Nanobody design against ribosomal silencing factor RsfS

Target, RsfS from Pseudomonadota (possibly one domain of the protein): MDSKEFKQFVIDKMEDLKARDIVDIDVSEKSTVTDNMLICSGNSKRHVVSIAQNVVYETKQAGHAPLSVEGQQEGEWVLVDLGEIVVHVMQDDTRDFYQLEKLWS

Starting nanobody (VHH): QVKLEESGGGLVQAGRSLRLSCAASEHIDGIYYLGWFRQAPGKERESVAVILSNDRFISYADSVKGRFTISRDNAKKTLYLQMNSLKPEDTAVYYCAAAPRSSRDSASWGQGTQVTVSS

Here is the predicted structure of the unmutated complex.
């Protein structure tokens, strides 16, 4: 699976769990490790965790197990590090406050 | 809740430097987000610089890239913003912010420090 195919695979897994407002940001000029940052919203703590867990499960099953997963306990903001892609799953108020996409867009 | 206090602002001539400090009441190691915002009169709040996930991701607004540097000193519980080659457009109140891992602790930000850059 090439990089473009892998990115779309991850996006599909976020969409499968009804992730909202998915944003794809090219961060390759700002990071030597990661090329893309994917950001999405969940409706609740439980929904955020579910979206993130689906990405973790499906990428692992596809032979691309995550390097790390952080924030699952809190569920306000879960970070899934896939290496060349990092996924941020956030509740709306947390996402609006930190304005991540404004810094990297 | 983490308490944050900014310092180091002031009046400075264009082309000069300032270093802002943000003192935290607790350890800042392992915090998801450490960042600086600014707000100029009549403008929306603007994210300036951010550290995510223990320095794995560091980014800057395009308007300050190459001139500003965010850093931290965990032993001193302090976040820094080194501001070089200051321009009048950098005039604003600067705020630091932190998002801890715990869901009990909301985002924290300070009262701000004024930076005024004269031409």
């Amino acid at each position: 699976m090439d990089s473009k195919e892998f990115k779309q695979f991850v996006i599909d897994k976020m969409e499968d769990l009804k992730a909202r407002d998915i944003v794809d940001i090219d961060v390759s000029e700002k990071s030597t490790v990661t090329d893309n940052m994917l950001i999405c919203s969940g409706n609740s703590k439980r929904h955020v965790v579910s979206i993130a867990q689906n990405v973790v499960y499906e990428t692992k099953q596809a032979g691309h197990a995550p390097l790390s997963v952080e924030g699952q306990q809190e569920g306000e903001w879960v970070l899934v590090d896939l290496g060349e892609i990092v996924v941020h799953v956030m509740q709306d108020d947390t996402r609006d406050f930190y304005q991540l996409e404004k810094l990297w867009s | 809740q983490v308490k944050l206090e900014e310092s180091g602002g002031g009046l400075v001539q264009a082309g000069r430097s300032l270093r802002l400090s943000c003192a935290a009441s607790e350890h800042i190691d392992g915090i998801y987000y450490l960042g600086w915002f600014r707000q100029a009169p009549g403008k929306e709040r603007e994210s300036v610089a951010v550290i995510l996930s223990n320095d794995r991701f560091i980014s800057y607004a395009d308007s300050v890239k190459g001139r500003f540097t965010i850093s931290r000193d965990n032993a001193k519980k302090t976040l820094y913003l080194q501001m070089n080659s200051l321009k009048p457009e950098d005039t604003a109140v600067y705020y630091c912010a932190a998002a801890p891992r715990s869901s009990r602790d909301s985002a924290s930000w300070g009262q701000g420090t004024q930076v005024t850059v004269s031409s």

Residues are numbered sequentially along each chain, with no antibody numbering scheme. All structures and effects here come from computational prediction, and none has been confirmed by experiment.

The site spans a strand surface on the target, including W77, L79 and V86, and a helical stretch bearing F97, Y98, L100 and L103, followed by W104. The target's acidic E70, E74, E76 and D81 lie among these hydrophobic residues. In the starting model, the binder's CDR1 lies against target W77, and its CDR2 reaches from target V33 to W104. CDR3 meets target E70, E74, F97 and Y98, while framework residues touch target F97 and L103. Each trial mutates the running best, initially the starting design, and is compared with it.

Trial 1. S102K, in CDR3, has a strongly negative predicted effect. The serine only grazes target E74, and with lysine the model cannot place the binder reliably. A positive charge near a glutamate looks attractive, but the long side chain may not fit here. The mutation is dropped.

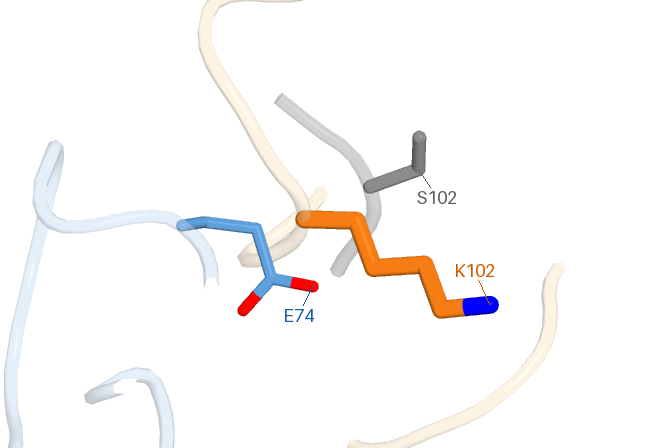
S102K near target E74, with the variant laid onto the earlier pose; in close-ups the old side chain is gray, the new one orange and target residues blue. Throughout, dashed lines are the polar contacts of just the one model drawn; a bond that most other predictions lack is treated as absent in the text.

Trial 2. S53P, in CDR2, ranks far lower. The serine makes only marginal contact with target L79, and the variant has no dependable binding geometry. Proline restricts the backbone and removes its amide hydrogen, so a distorted loop is a plausible cause. The running best keeps S53.

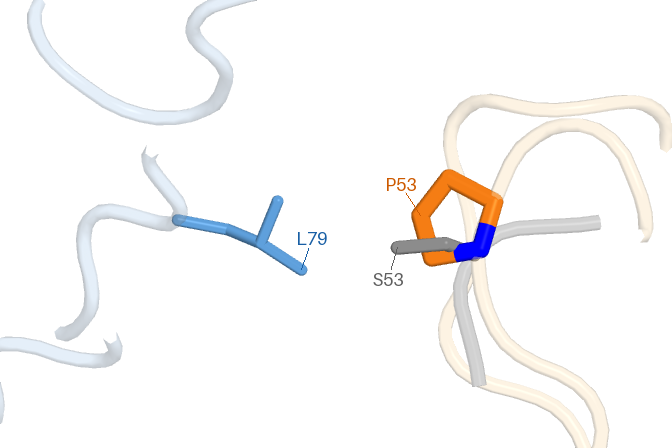
S53P shown with target L79.

Trial 3. Y33G in CDR1 and S53I in CDR2 are together computed to be unfavorable. Binder Y33 rests against target W77, Y98 and L100, and glycine has no side chain to cover them. Isoleucine meanwhile adds bulk near target L79. The variant's placement is uncertain, and neither mutation can be blamed separately. Both are discarded.

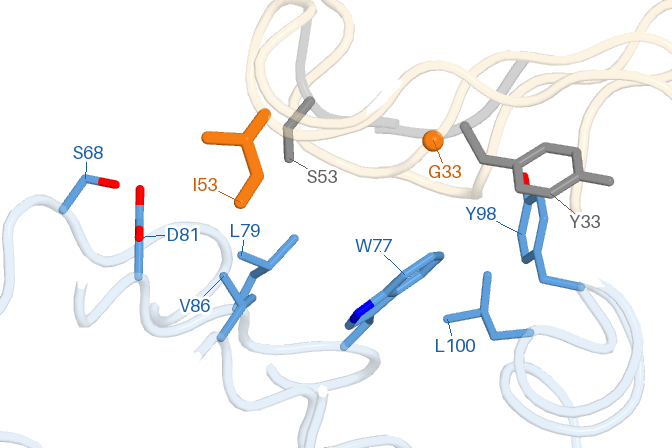
Y33G and S53I with target residues including W77, L79, Y98 and L100.

Trial 4. R56M, in CDR2, gives a predicted loss. The arginine lies against target V33 and forms a salt bridge with target D81. Methionine offers a similarly long, flexible chain without the charge, and no reliable complex emerges. This suggests that the charge pairing matters, and R56 stays.

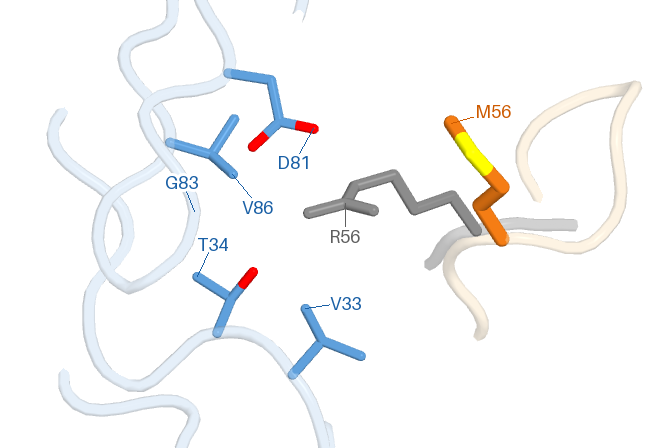
R56M laid onto the earlier pose, with target V33, T34, D81, G83 and V86.

Trial 5. L52A with F57I, both in CDR2, is expected to hurt. Binder L52 sits against target W77, L100 and W104, and binder F57 against target T34 and V86. Both replacements are smaller and probably leave hydrophobic surface uncovered, although the model is too unsure of the variant to show which matters more. Neither is kept.

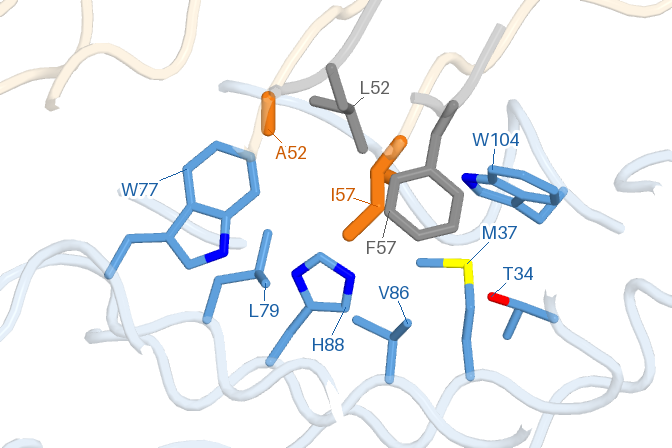
L52A and F57I with target residues including T34, W77, V86 and W104.

Trial 6. Y33T in CDR1, combined with I58T in CDR2, ranks lower. Threonine is unlikely to span target W77, Y98 and L100 as the tyrosine ring does, whereas binder I58 only brushes target K30 and W104. The lost ring is a reasonable suspect, but the mutations come together and the new arrangement is unresolved. The running best is unchanged.

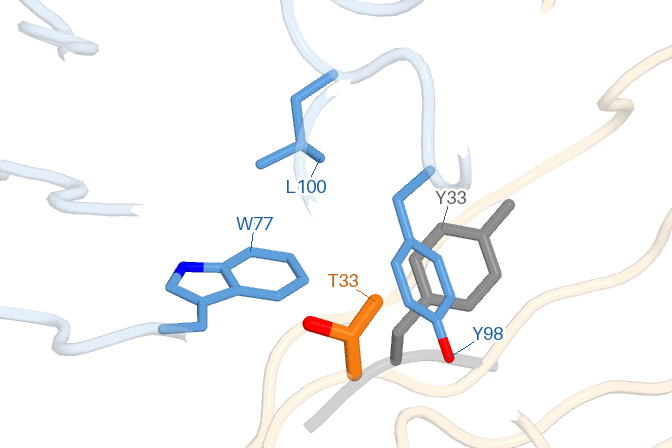
Y33T with target W77, Y98 and L100.

Trial 7. For L52P, in CDR2, the predicted effect is negative. The leucine touches target W77, L100 and W104, and the proline variant finds no trustworthy fit. Like alanine earlier, proline has less reach toward this hydrophobic patch, and it may also bend the backbone. L52 is retained.

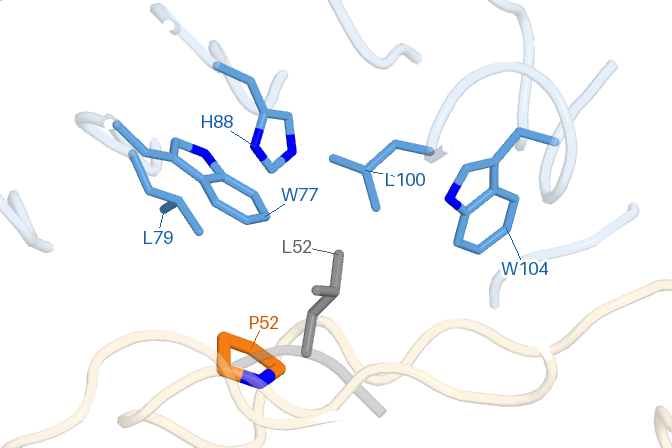
L52P with target W77, L79, H88, L100 and W104.

Trial 8. S59G in CDR2 and S102A in CDR3 bring a large predicted gain. Binder S59 lies against target W104 and hydrogen-bonds to it, while glycine only skims target L103 and W104. Binder position 102 trades its faint touch on target E74 for packing against W77. Elsewhere, binder Y32 gains a hydrogen bond to target W77 and binder F57 reaches target V33 and L79, though binder A99 eases off target Y98. The smaller side chains may let the surfaces settle closer, but the credit belongs to the pair. Both are carried forward.

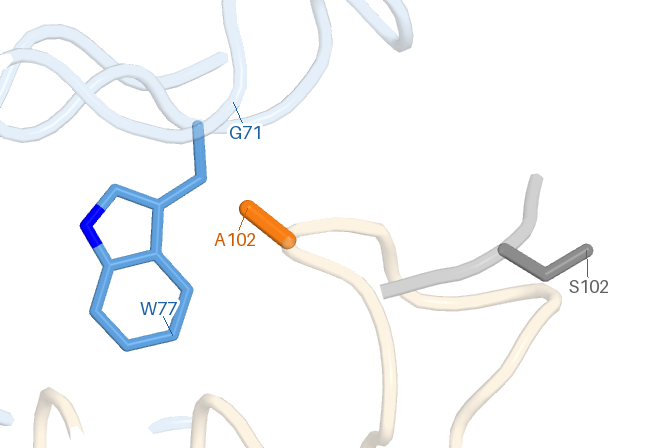
S102A with target G71 and W77, the old binder laid onto the new pose.

Trial 9. G59S in CDR2 with R104I in CDR3 is computed to be unfavorable. The restored serine touches target W104 and hydrogen-bonds to the backbone of target L103. However, the backbone hydrogen bonds from binder I58 to target W104 and from binder Y60 to target L103 disappear, as does binder F57's contact with target V33. Isoleucine keeps the arginine's backbone bond to target E76 but leans on target T94 instead of F97. Either mutation could be responsible, and both are dropped.

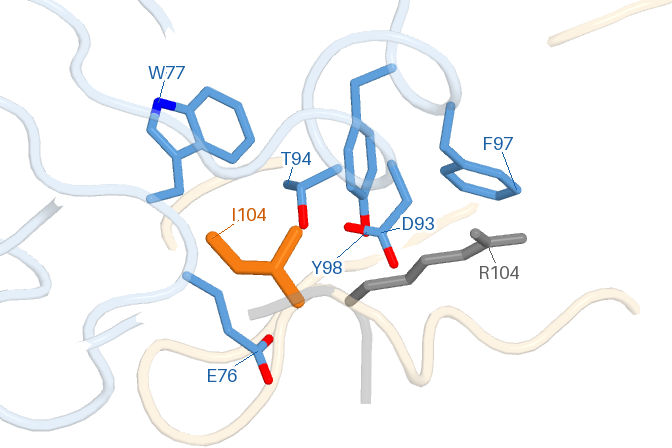
R104I with target residues including E76, T94 and F97.

Trial 10. Y32F, in CDR1, ranks higher. The ring stays against target E70, W77 and L79, while the hydrogen bond to W77 goes, along with binder A107's contact with target F97. The contacts do not explain the gain. One possibility is that burying a hydroxyl here costs more than its hydrogen bond repays. F32 joins the running best.

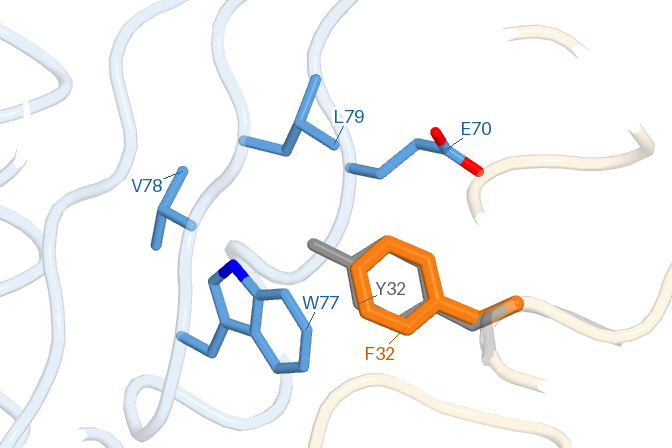
Y32F with target E70, W77, V78 and L79.

Trial 11. A99D, in CDR3, is expected to help. Alanine hardly reaches target Y98, whereas aspartate both presses against it and hydrogen-bonds to it, as suits a carboxylate beside a tyrosine hydroxyl. Binder F37 also meets target Y98, and binder S103 gains a hydrogen bond to target E76. These additions apparently outweigh the packing lost between binder R101 and target E74 and between binder R104 and target T94. D99 is carried forward.

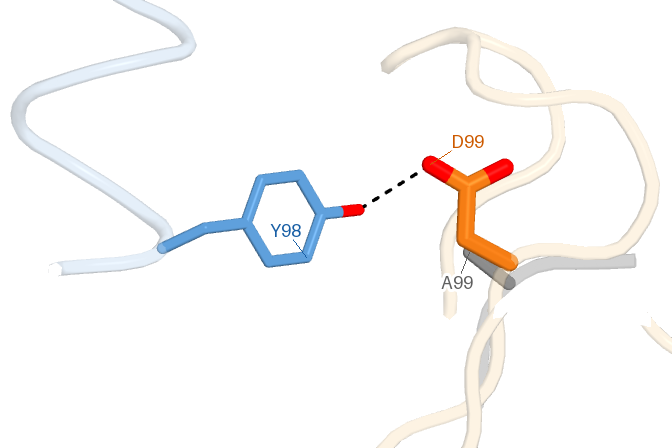
A99D with target Y98.

Trial 12. F57E, in CDR2, produces a predicted loss. The phenylalanine covers target V33, T34, L79, D81 and V86. Glutamate keeps V86, shifts toward target M37 and W104, and hydrogen-bonds to target H88, while binder R56 gains hydrogen bonds to target T34 and the G83 backbone. The polar contacts seem a poor exchange for a broad ring on a largely nonpolar patch. F57 stays.

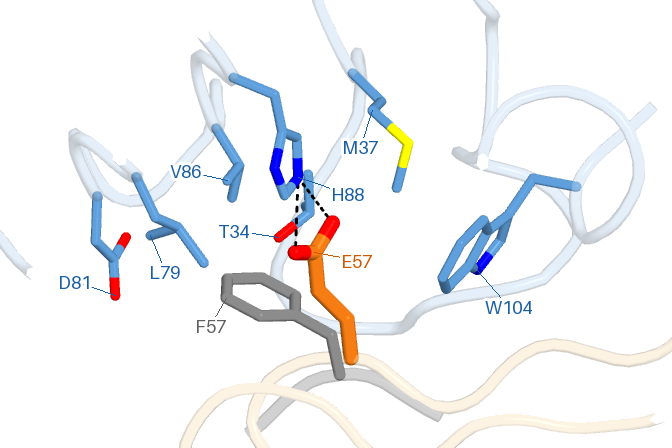
F57E with target T34, M37, L79, D81, V86, H88 and W104.

Trial 13. F32Y, in CDR1, has a strongly negative predicted effect. Tyrosine touches the same target residues, E70, W77 and L79, and restores the hydrogen bond to W77. The contacts give no reason for so large a drop, but the direction agrees with trial 10, again suggesting that the hydroxyl is unwelcome. The running best keeps F32.

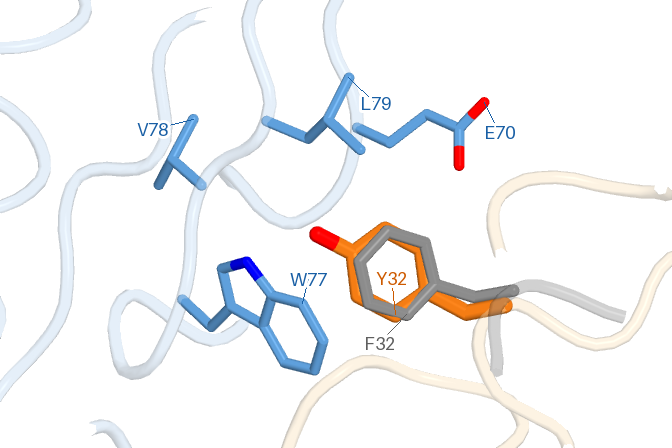
F32Y with target E70, W77, V78 and L79.

Trial 14. F32Y in CDR1 together with G59S in CDR2 ranks far lower. Tyrosine again hydrogen-bonds to target W77, and serine contacts target L103 and W104, bonding to the L103 backbone. As in trial 9, binder I58 and Y60 lose their backbone bonds to those residues. Binder F37 also leaves target Y98, while binder F57 gains target W104. F32Y alone already gives a large predicted loss, so the serine's share is unclear. Neither is kept.

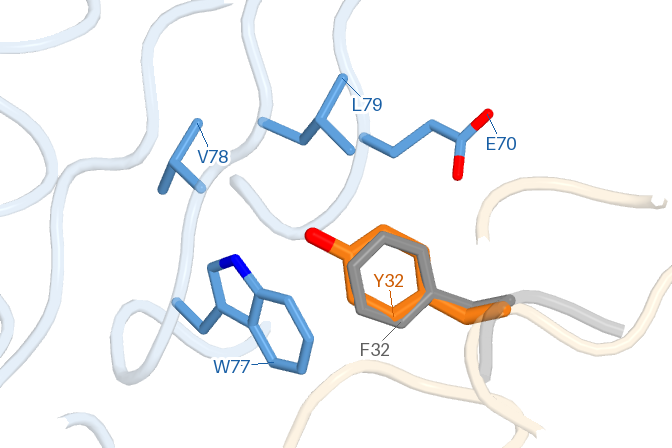
F32Y shown against target E70, W77, V78 and L79.

Trial 15. R101Y, in CDR3, is computed to be about neutral. The arginine's salt bridge with target E74 gives way to glancing contact with target G71 and E74. That charge pair evidently contributes little, perhaps because water competes for it. R101 remains in the running best.

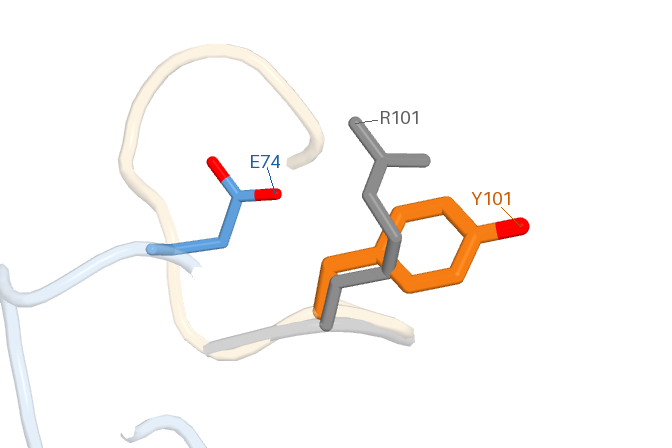
R101Y with target E74.

Trial 16. R104Q, in CDR3, leaves the ranking essentially unchanged. Glutamine gives up the arginine's contact with target F97 but keeps the backbone hydrogen bond to target E76. The backbone may therefore matter more here than the charge. The mutation is not adopted.

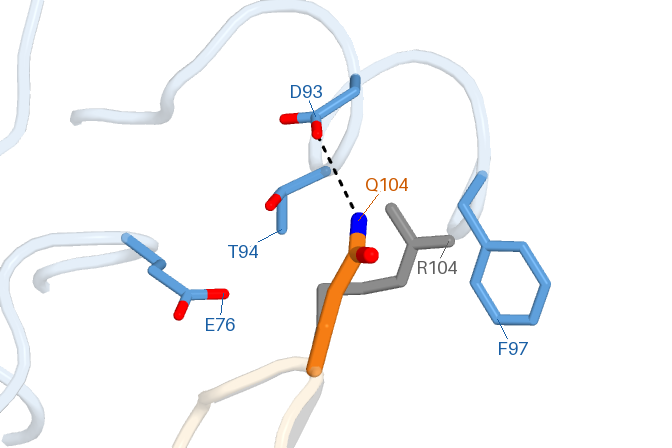
R104Q with target E76, D93, T94 and F97.

Trial 17. S103P, in CDR3, is expected to hurt badly. The serine lies against target E74 and hydrogen-bonds to target E76, whereas proline meets target Y98. Although binder R101 gains packing on target E74, other loop contacts unravel: binder D99 loses its bond to target Y98, binder A102 leaves target W77, and binder R104 loses its backbone bond to target E76. Proline probably reshapes the loop, and it is discarded.

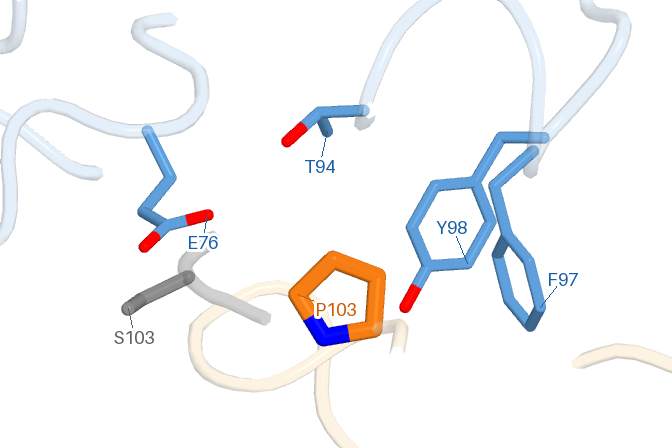
S103P with target E76, T94, F97 and Y98, the old binder laid onto the new pose.

Trial 18. R56P, in CDR2, gives a large predicted loss. The salt bridge with target D81 vanishes, and proline makes no lasting contact. Neighboring binder F57 slides from target V33 and L79 toward S31, M37 and W104. As with methionine, the missing charge is a likely cause, here perhaps compounded by backbone strain. R56 stays.

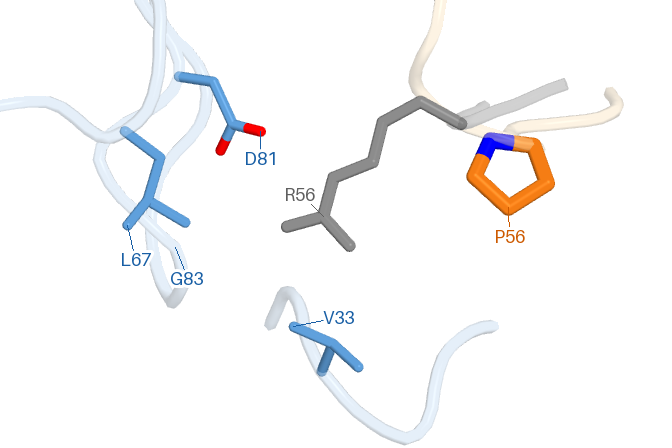
R56P with target V33, L67, D81 and G83.

Trial 19. F32T and Y33I, both in CDR1, are computed to be strongly unfavorable. Threonine hydrogen-bonds to target E70 but abandons the ring's packing on target E70, W77 and L79. Isoleucine still touches target W77 and Y98. Binder R45 loses its hydrogen bonds to target F97 and Q99, and binder S47 moves from target Q99 to the Y98 backbone. Binder R56 gains bonds to target T34 and G83. Removing both rings may shift how the whole binder sits, though their separate roles are unresolved. Both mutations are dropped.

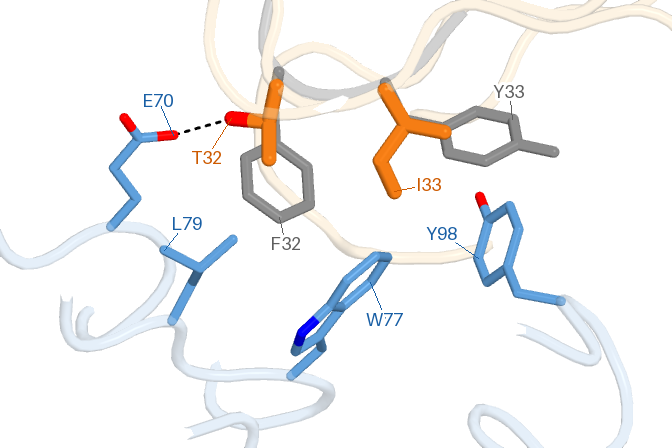
F32T and Y33I with target E70, W77, L79 and Y98.

The overall best is the design from trial 11, carrying Y32F, S59G, A99D and S102A. It ranks far higher than the start, and its interface is predicted with confidence.

Final nanobody: QVKLEESGGGLVQAGRSLRLSCAASEHIDGIFYLGWFRQAPGKERESVAVILSNDRFIGYADSVKGRFTISRDNAKKTLYLQMNSLKPEDTAVYYCAADPRASRDSASWGQGTQVTVSS

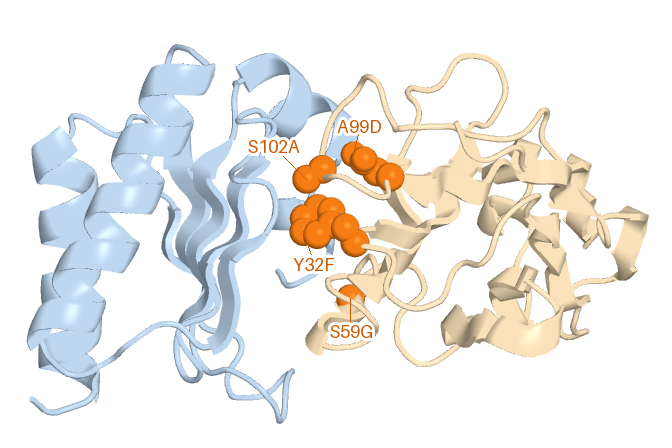
The whole final complex, with the target in pale blue, the binder in pale orange and side chains that differ from the start as orange spheres.

The predictions favor a binder that covers the target's W77, L79 and Y98 region with aromatic and nonpolar side chains. At binder position 32 they prefer phenylalanine to tyrosine. Binder L52 against target W77 and binder F57 over target V33, T34, L79 and V86 are worth preserving. So is binder Y33, although it is only ever mutated alongside another residue.

The favored polar contacts are specific: binder R56 with target D81, binder D99 with target Y98, and binder S103 with target E76. Small residues, G59 and A102, are favored as a pair, with the alanine against target W77 and the glycine possibly leaving room for backbone bonds to target L103 and W104. Binder framework residues F37, R45, S47 and W109 complete the modelled interface along the target's F97 to L103 stretch, but are untested. Binder positions 101 and 104 tolerate tyrosine and glutamine, respectively.

The predictions argue against proline at binder positions 52, 53, 56 and 103, lysine at 102, loss of the charge at 56, and glutamate at 57. On this target, a new hydrogen bond is not expected to make up for lost aromatic packing.